Q: What are the starting sequences, and how does the binder sit?

A: The target is an ABM domain-containing protein from Micrococcales: MSIVVVARLFPKPGRKADFLAALEAASPAIHAERGCELYAGHEAPDGSLVLIEKWATQADLDAHAVGEPVLAYRAAKAEFEERPPVVEALVPLGYGDATRGTV

The starting minibinder, our first parent, is: MSVSIVLNIVRKLVKGLKKIEKKHNVKFGVPFSAAFLDGVAQAGVAAETVEEWGEALEKTVDKEAKGYSKDVQKDIKKVLKKLLEELEN

Folding the sequences together gives this model.
């Protein structure tokens, strides 16, 4: 069963472009990981970022969480981050059409 | 501290966290591991000395690991202390 992750990310004032560059640089390796179905960053109106992820299985997400791509990303972005992300792991409800009822 | 130093410590921390999971039969979920590892990295890049990093990490454990038993929290702090001591030269 797929797992959806939502993370709110908090770039330092004036450092959002640097934070985004680190996220952009990390994205190809993360997208290549087993079970990565979505890893997509979004800008929020308040200047924070929202990352929405989808992983095919819990095991795939667990491997990602300690994988080299995300560890390198965490170290690379840390200077530009105001505070740690707020992260939620979610189980899709899967109502209705499978395409439109999930991310 | 440099990104290279911080990344090296984070890699070793992951290994320590896996041992703690086995020892206590617990699982560190993605919400915890993401916030905790970011907190470790942020404190590391901000710290000018190992001592400053260690002090910030005590607060990070207290904040992020408070949902786990006192024994788990103590073992996380032991791993961090050992890693920082090995770094200090």
């Amino acid at each position: 069963m797929s797992i959806v992750v939502v993370a709110r990310l908090f770039p330092k004032p004036g450092r959002k472009a640097d934070f985004l560059a680190a996220l952009e640089a990390a994205s190809p390796a993360i997208h290549a990981e087993r079970g990565c179905e979505l890893y997509a960053g979004h800008e929020a109106p308040d200047g924070s970022l929202v990352l929405i992820e989808k992983w095919a299985t819990q095991a795939d997400l667990d491997a990602h969480a300690v994988g080299e791509p995300v560890l390198a990303y965490r170290a690379a972005k840390a200077e530009f981050e105001e505070r740690p992300p707020v992260v939620e792991a979610l189980v899709p409800l899967g109502y209705g059409d499978a395409t439109r009822g999930t991310v | 501290m440099s990104v290279s130093i911080v990344l090296n410590i984070v890699r070793k921390l992951v290994k320590g966290l896996k041992k703690i999971e086995k020892k206590h039969n617990v699982k560190f979920g993605v919400p915890f591991s993401a916030a905790f590892l970011d907190g470790v990295a942020q404190a590391g890049v901000a710290a000018e000395t190992v001592e400053e990093w260690g002090e910030a990490l005590e607060k990070t454990v207290d904040k992020e690991a408070k949902g786990y038993s006192k024994d788990v929290q103590k073992d996380i702090k032991k791993v961090l202390k050992k890693l920082l001591e090995e770094l200090e030269n």

Its first helix lies against target Val66, Leu71, Ala72 and Ala75. On its second, Asp38 forms salt bridges with target Arg74 and Lys77, while Gln42 reaches the target loop around Glu81. All structures and outcomes here are computed, not measured, and real binding may differ.

Q: Is the binder mutation Val30Trp worth synthesizing for tighter binding?

A: Probably not; predicted binding looks unchanged. Valine in this loop touches target Leu61, and tryptophan also reaches Val5, Ala65, Val87 and Ala89. Losses elsewhere, including binder Lys27's salt bridge to target Asp62, may offset that.

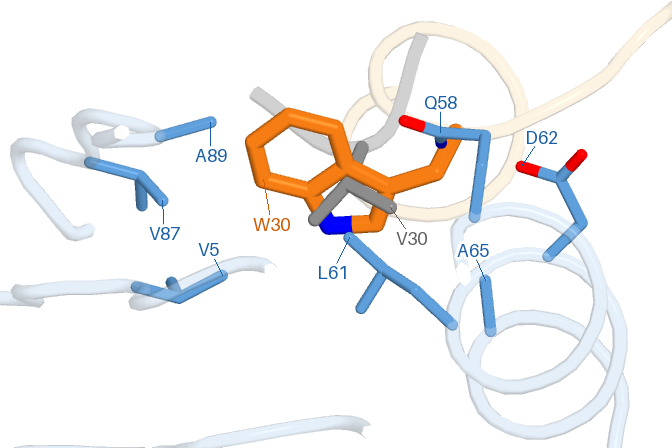
Val30Trp near target Leu61, Ala65 and Val87, with the old side chain gray, the new one orange and target residues blue. Only one of the repeated predictions is pictured each time, with dashes for its possible hydrogen bonds; the description keeps to bonds found in a majority of the models.

Q: Is binding diminished with Val14Ile and Pro31Gly?

A: Yes, it is predicted to be diminished. Isoleucine keeps valine's contacts with target Val66 and Leu71, but glycine gives up most of proline's contact with target Val87 and Ala89. Glycine might also loosen the second helix, though neither mutation is isolated.

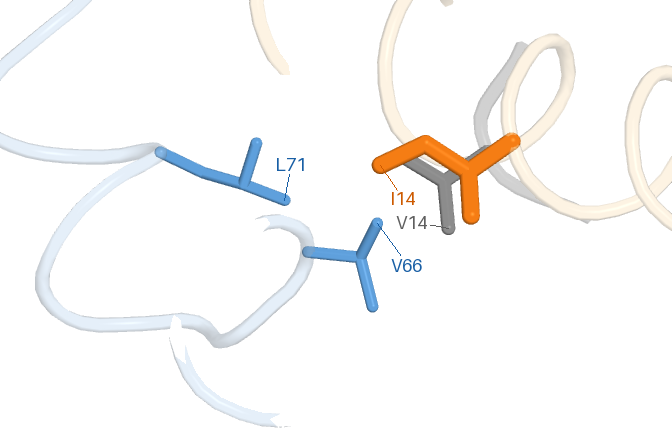
Val14Ile beside target Val66 and Leu71.

Q: Would you expect Val3Phe to help engage the target?

A: No, it is expected to hinder engagement. This first-helix position touches target Ala75, and the ring adds Ala76, so the contacts don't explain the decline.

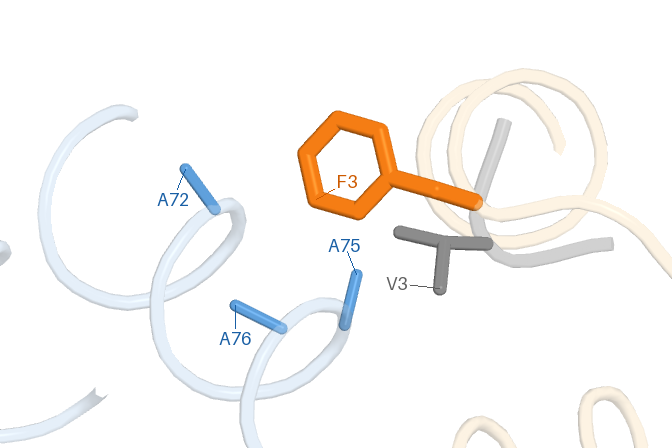
Val3Phe beside target Ala75 and Ala76.

Q: Gain, loss or no change from Asp38Tyr?

A: A large predicted loss. Tyrosine lies along the target loop from Glu81 to Pro85, but aspartate's salt bridges to Arg74 and Lys77 disappear. Those charged residues probably need a polar partner that the bulky ring fails to supply.

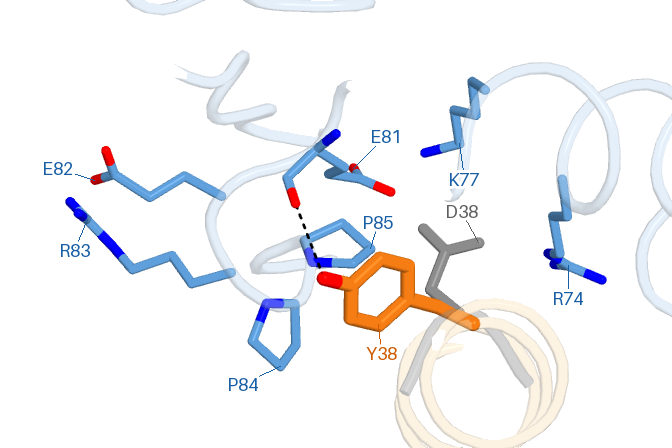
Asp38Tyr among target Arg74, Lys77 and Glu81.

Q: Does Gln42Lys give better affinity than the parent has?

A: No, predicted affinity is far poorer. Glutamine nestles among target Ala78, Glu81, Arg83 and Pro84, hydrogen bonding to the loop. With lysine, the binder cannot be placed reliably; perhaps a positive charge is hard to accommodate there.

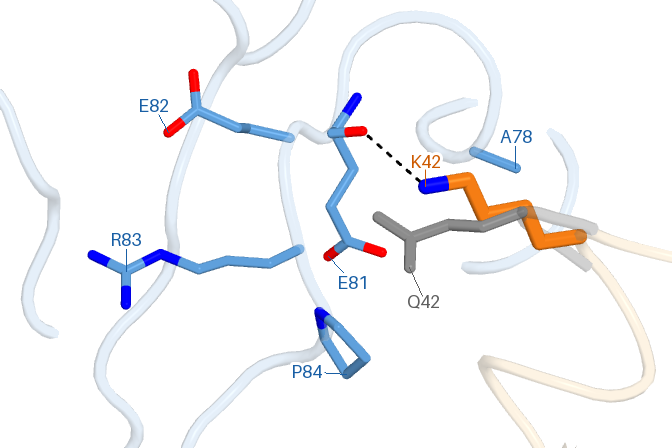
Gln42Lys near target Ala78, Glu81 and Arg83.

Q: Does Gln42Met reduce binding?

A: No, it increases predicted binding, and this design becomes the parent. Methionine touches the same target residues without glutamine's hydrogen bonds. The site seems to reward a flexible, nonpolar side chain against Ala78 and Pro84 more than polar bonding.

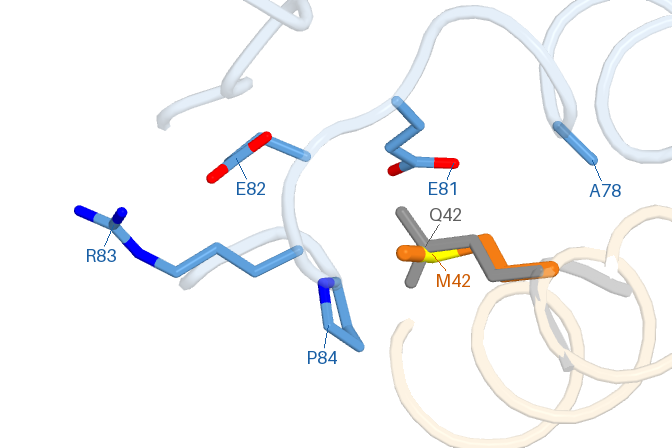
Gln42Met among target Ala78, Glu81, Arg83 and Pro84.

Q: Is Val6Leu worth making for tighter binding?

A: Probably not; computed binding stays level. Leucine rests against target Ala75, which valine only grazes, but binder Leu7 loses that same partner, suggesting a simple trade within the first helix.

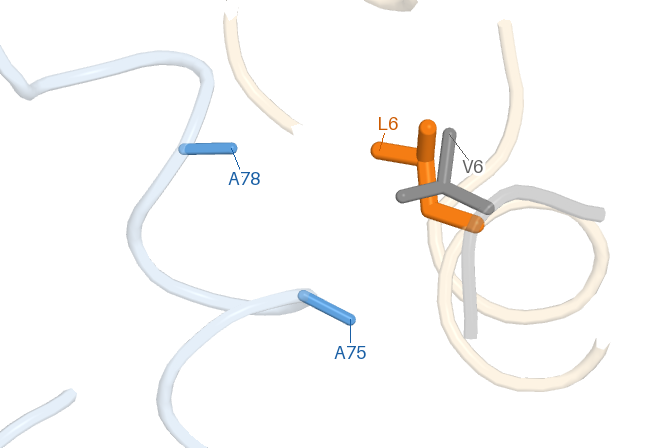
Val6Leu near target Ala75 and Ala78.

Q: Is binding diminished in the Val45Tyr design?

A: No, it is modelled as undiminished, though no better. On the second helix, tyrosine gains a hydrogen bond to target Glu79 and gives up valine's contact with Ala78. The two may cancel.

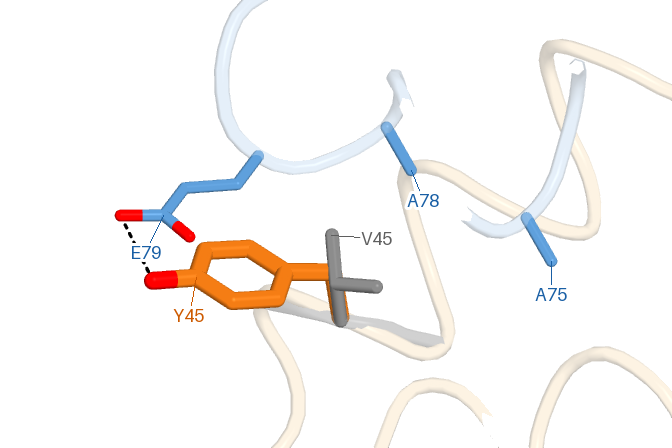
Val45Tyr near target Ala78 and Glu79.

Q: Would you expect Ala34Glu with Leu37Phe to help?

A: No, the pair is expected to hinder binding. Both original second-helix residues only skim the target. Phenylalanine now meets target Arg74, and glutamate forms a salt bridge with it but approaches target Glu53. Repulsion there may contribute, though the mutations' effects cannot be separated.

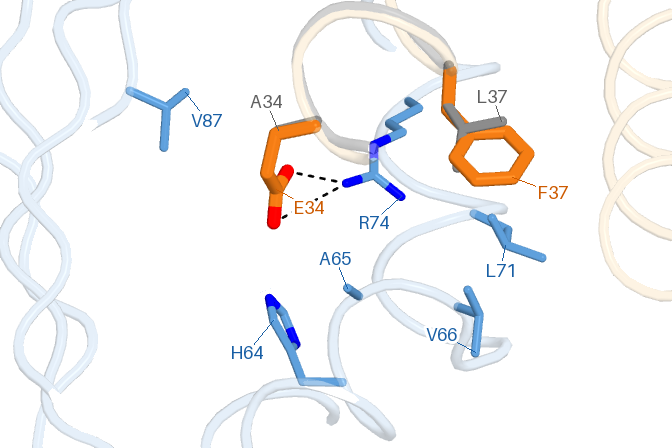
Ala34Glu and Leu37Phe near target Arg74 and Val87.

Q: Gain, loss or no change from Leu7Met with Ala34Ser?

A: A large loss is predicted. Methionine keeps target Ala72 and Ala75 but loses Leu71, as does binder Val14. Serine, like alanine, makes only glancing contact. Weaker packing around Leu71 is a plausible cause, but serine could also destabilize its helix.

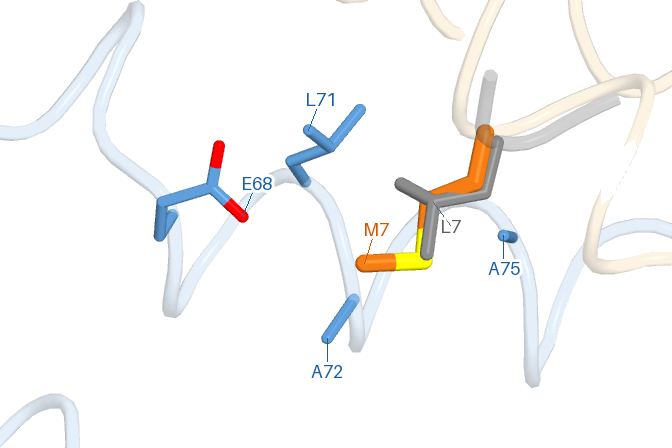
Leu7Met near target Leu71, Ala72 and Ala75.

Q: Do Ala34Glu and Asp38Glu together improve on the parent's affinity?

A: No, computed affinity is far poorer. Glu38 retains aspartate's salt bridges and its closeness to negatively charged target Glu81, while Glu34 adds a bridge to target Arg74. The contacts offer no clear explanation.

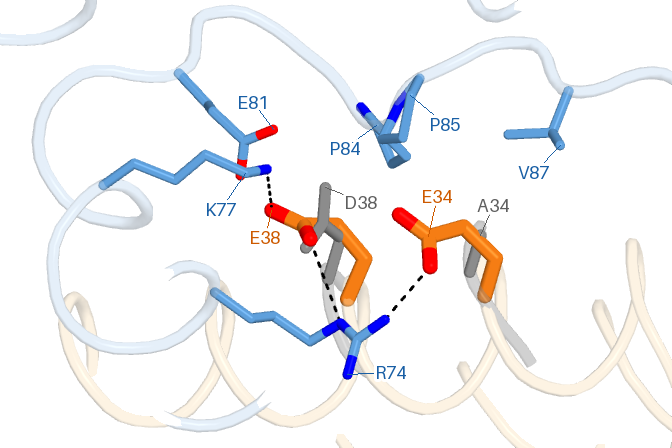
Ala34Glu and Asp38Glu near target Arg74, Lys77 and Glu81.

Q: Does Asp38Gln reduce binding?

A: No, predicted binding holds about level, so the parent stays. Glutamine replaces the salt bridges with hydrogen bonds to target Arg74 and Lys77, and bonds to Glu81 instead of repelling it. A negative charge appears dispensable if polar bonding remains.

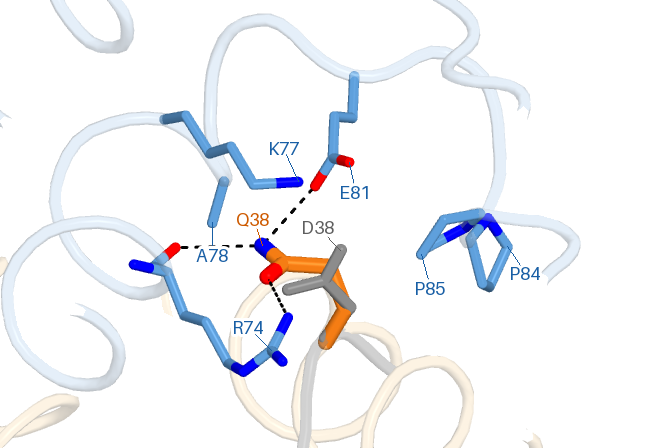
Asp38Gln among target Arg74, Lys77 and Glu81.

Q: Is a design with Met1Phe and Val10Leu worth synthesizing?

A: Yes, likely worth it: predicted binding improves, making this the parent. Neither residue at the binder's tip touches the target consistently, and Leu10 only brushes target Leu71, where valine sits firmly. Binder Val3 and Val6 gain target Ala76 and Ala75 respectively, while Leu7 loses Ala75. The first helix may settle differently, but neither mutation can be credited alone.

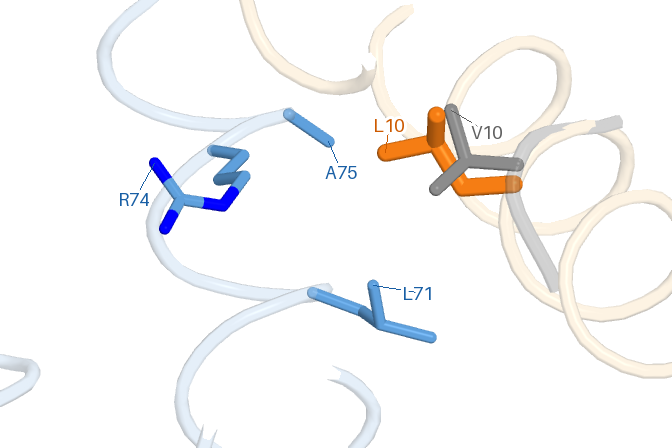
Val10Leu near target Leu71, Arg74 and Ala75.

Q: Is binding diminished by Pro31Met with Leu37Met?

A: No, it is predicted to stay about the same. Met31 keeps proline's contact with target Val87, and Met37 presses against target Arg74, which leucine only grazes. That extra contact brings no evident benefit.

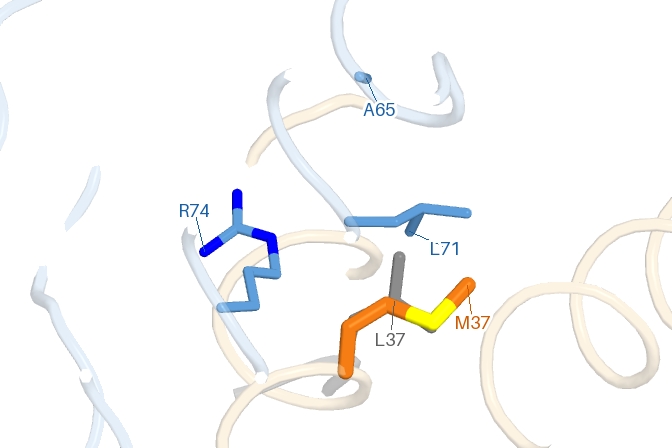
Leu37Met near target Ala65, Leu71 and Arg74.

Q: Would you expect Pro31Leu to help?

A: No, modelled engagement seems unaffected. Leucine retains target Val87 and adds Glu88. This strand seems to accept several nonpolar partners.

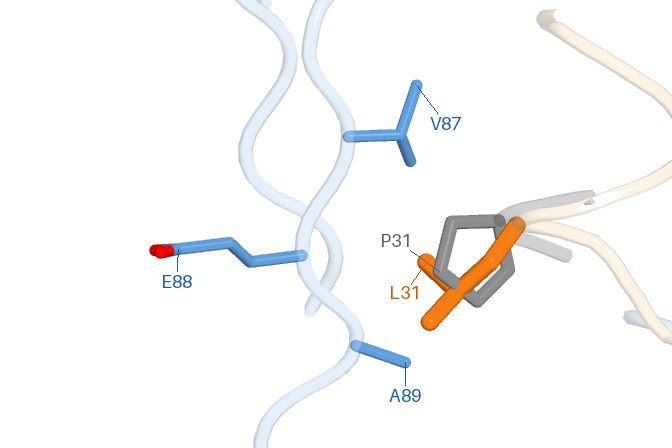
Pro31Leu beside target Val87, Glu88 and Ala89.

Q: Gain, loss or no change from Ser33Ala?

A: No predicted change. This second-helix serine scarcely reaches target Ala65, and alanine has no lasting contact, so little seems at stake.

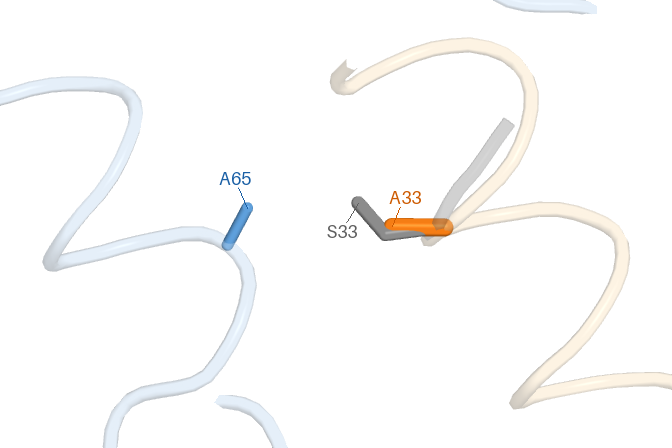
Ser33Ala near target Ala65.

Q: Does Asp38Glu with Met42Gln give better affinity than the parent has?

A: No, expected affinity is far poorer. The parent anchors these positions against target Arg74, Lys77 and the Glu81 loop, whereas this design has no dependable placement. It reverses the favorable methionine mutation, and glutamate may add to the damage, although it never appears alone.

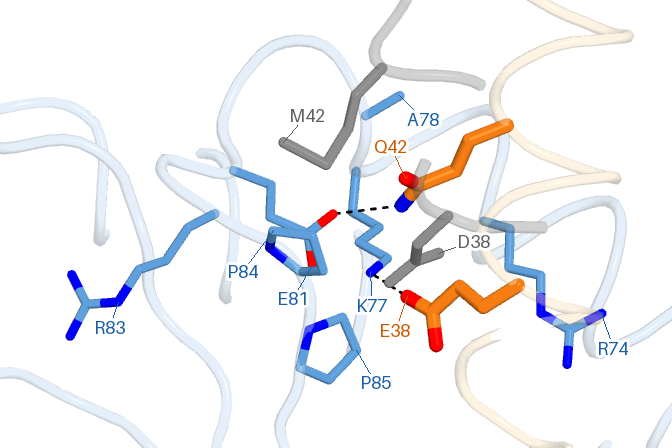
Asp38Glu and Met42Gln near target Arg74, Lys77, Glu81 and Pro84.

Q: Does Ala34Arg reduce binding?

A: Yes, it reduces predicted binding. Unlike the small alanine, arginine forms a salt bridge with target Glu53, but it crowds positively charged target Arg74, and binder Asp38 loses its packing there. With opposite target charges nearby, either charge at this position may meet repulsion.

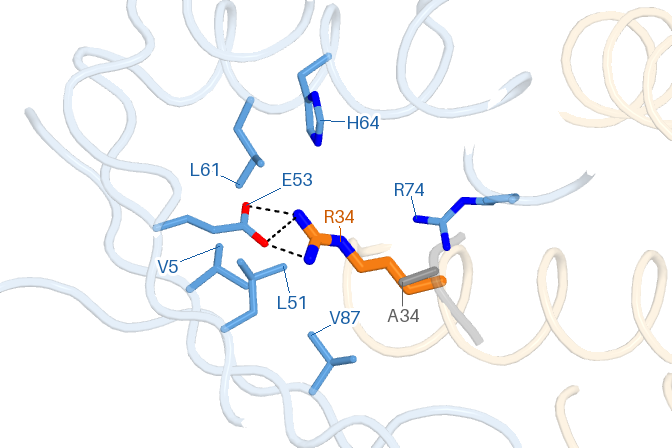
Ala34Arg near target Glu53, Arg74 and Val87.

Q: Which design is best overall?

A: The one carrying Met1Phe, Val10Leu and Gln42Met. It is predicted to bind far better than the start, with a confidently modelled interface: FSVSIVLNILRKLVKGLKKIEKKHNVKFGVPFSAAFLDGVAMAGVAAETVEEWGEALEKTVDKEAKGYSKDVQKDIKKVLKKLLEELEN

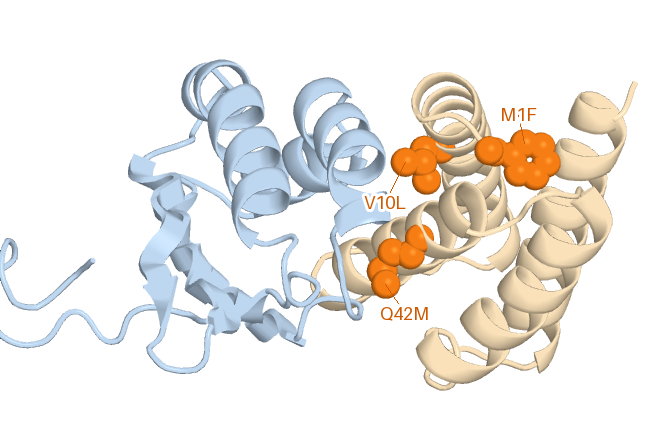
The final complex, with the target pale blue, the binder pale orange and side chains that differ from the start as orange spheres.

Q: What does this target want from a binder?

A: The predictions favor aliphatic side chains at binder positions 3, 6, 7 and 14, covering the target surface from Val66 to Ala76, with Arg11 pairing with target Glu68. Phe1 and Leu10 are favored as a pair. On the second helix, they favor methionine at 42 against target Ala78 and Pro84, aspartate or glutamine at 38 facing target Arg74 and Lys77, a nonpolar residue at 31 against target Val87, and alanine at 34.

They disfavor phenylalanine at 3, arginine at 34, tyrosine at 38 and lysine at 42. Glycine at 31, methionine at 7 and glutamate at 34 or 38 are suspect, though seen only in combinations. Larger side chains at 6, 30 and 45 are tolerated, but extra contacts alone are no promise of tighter predicted binding.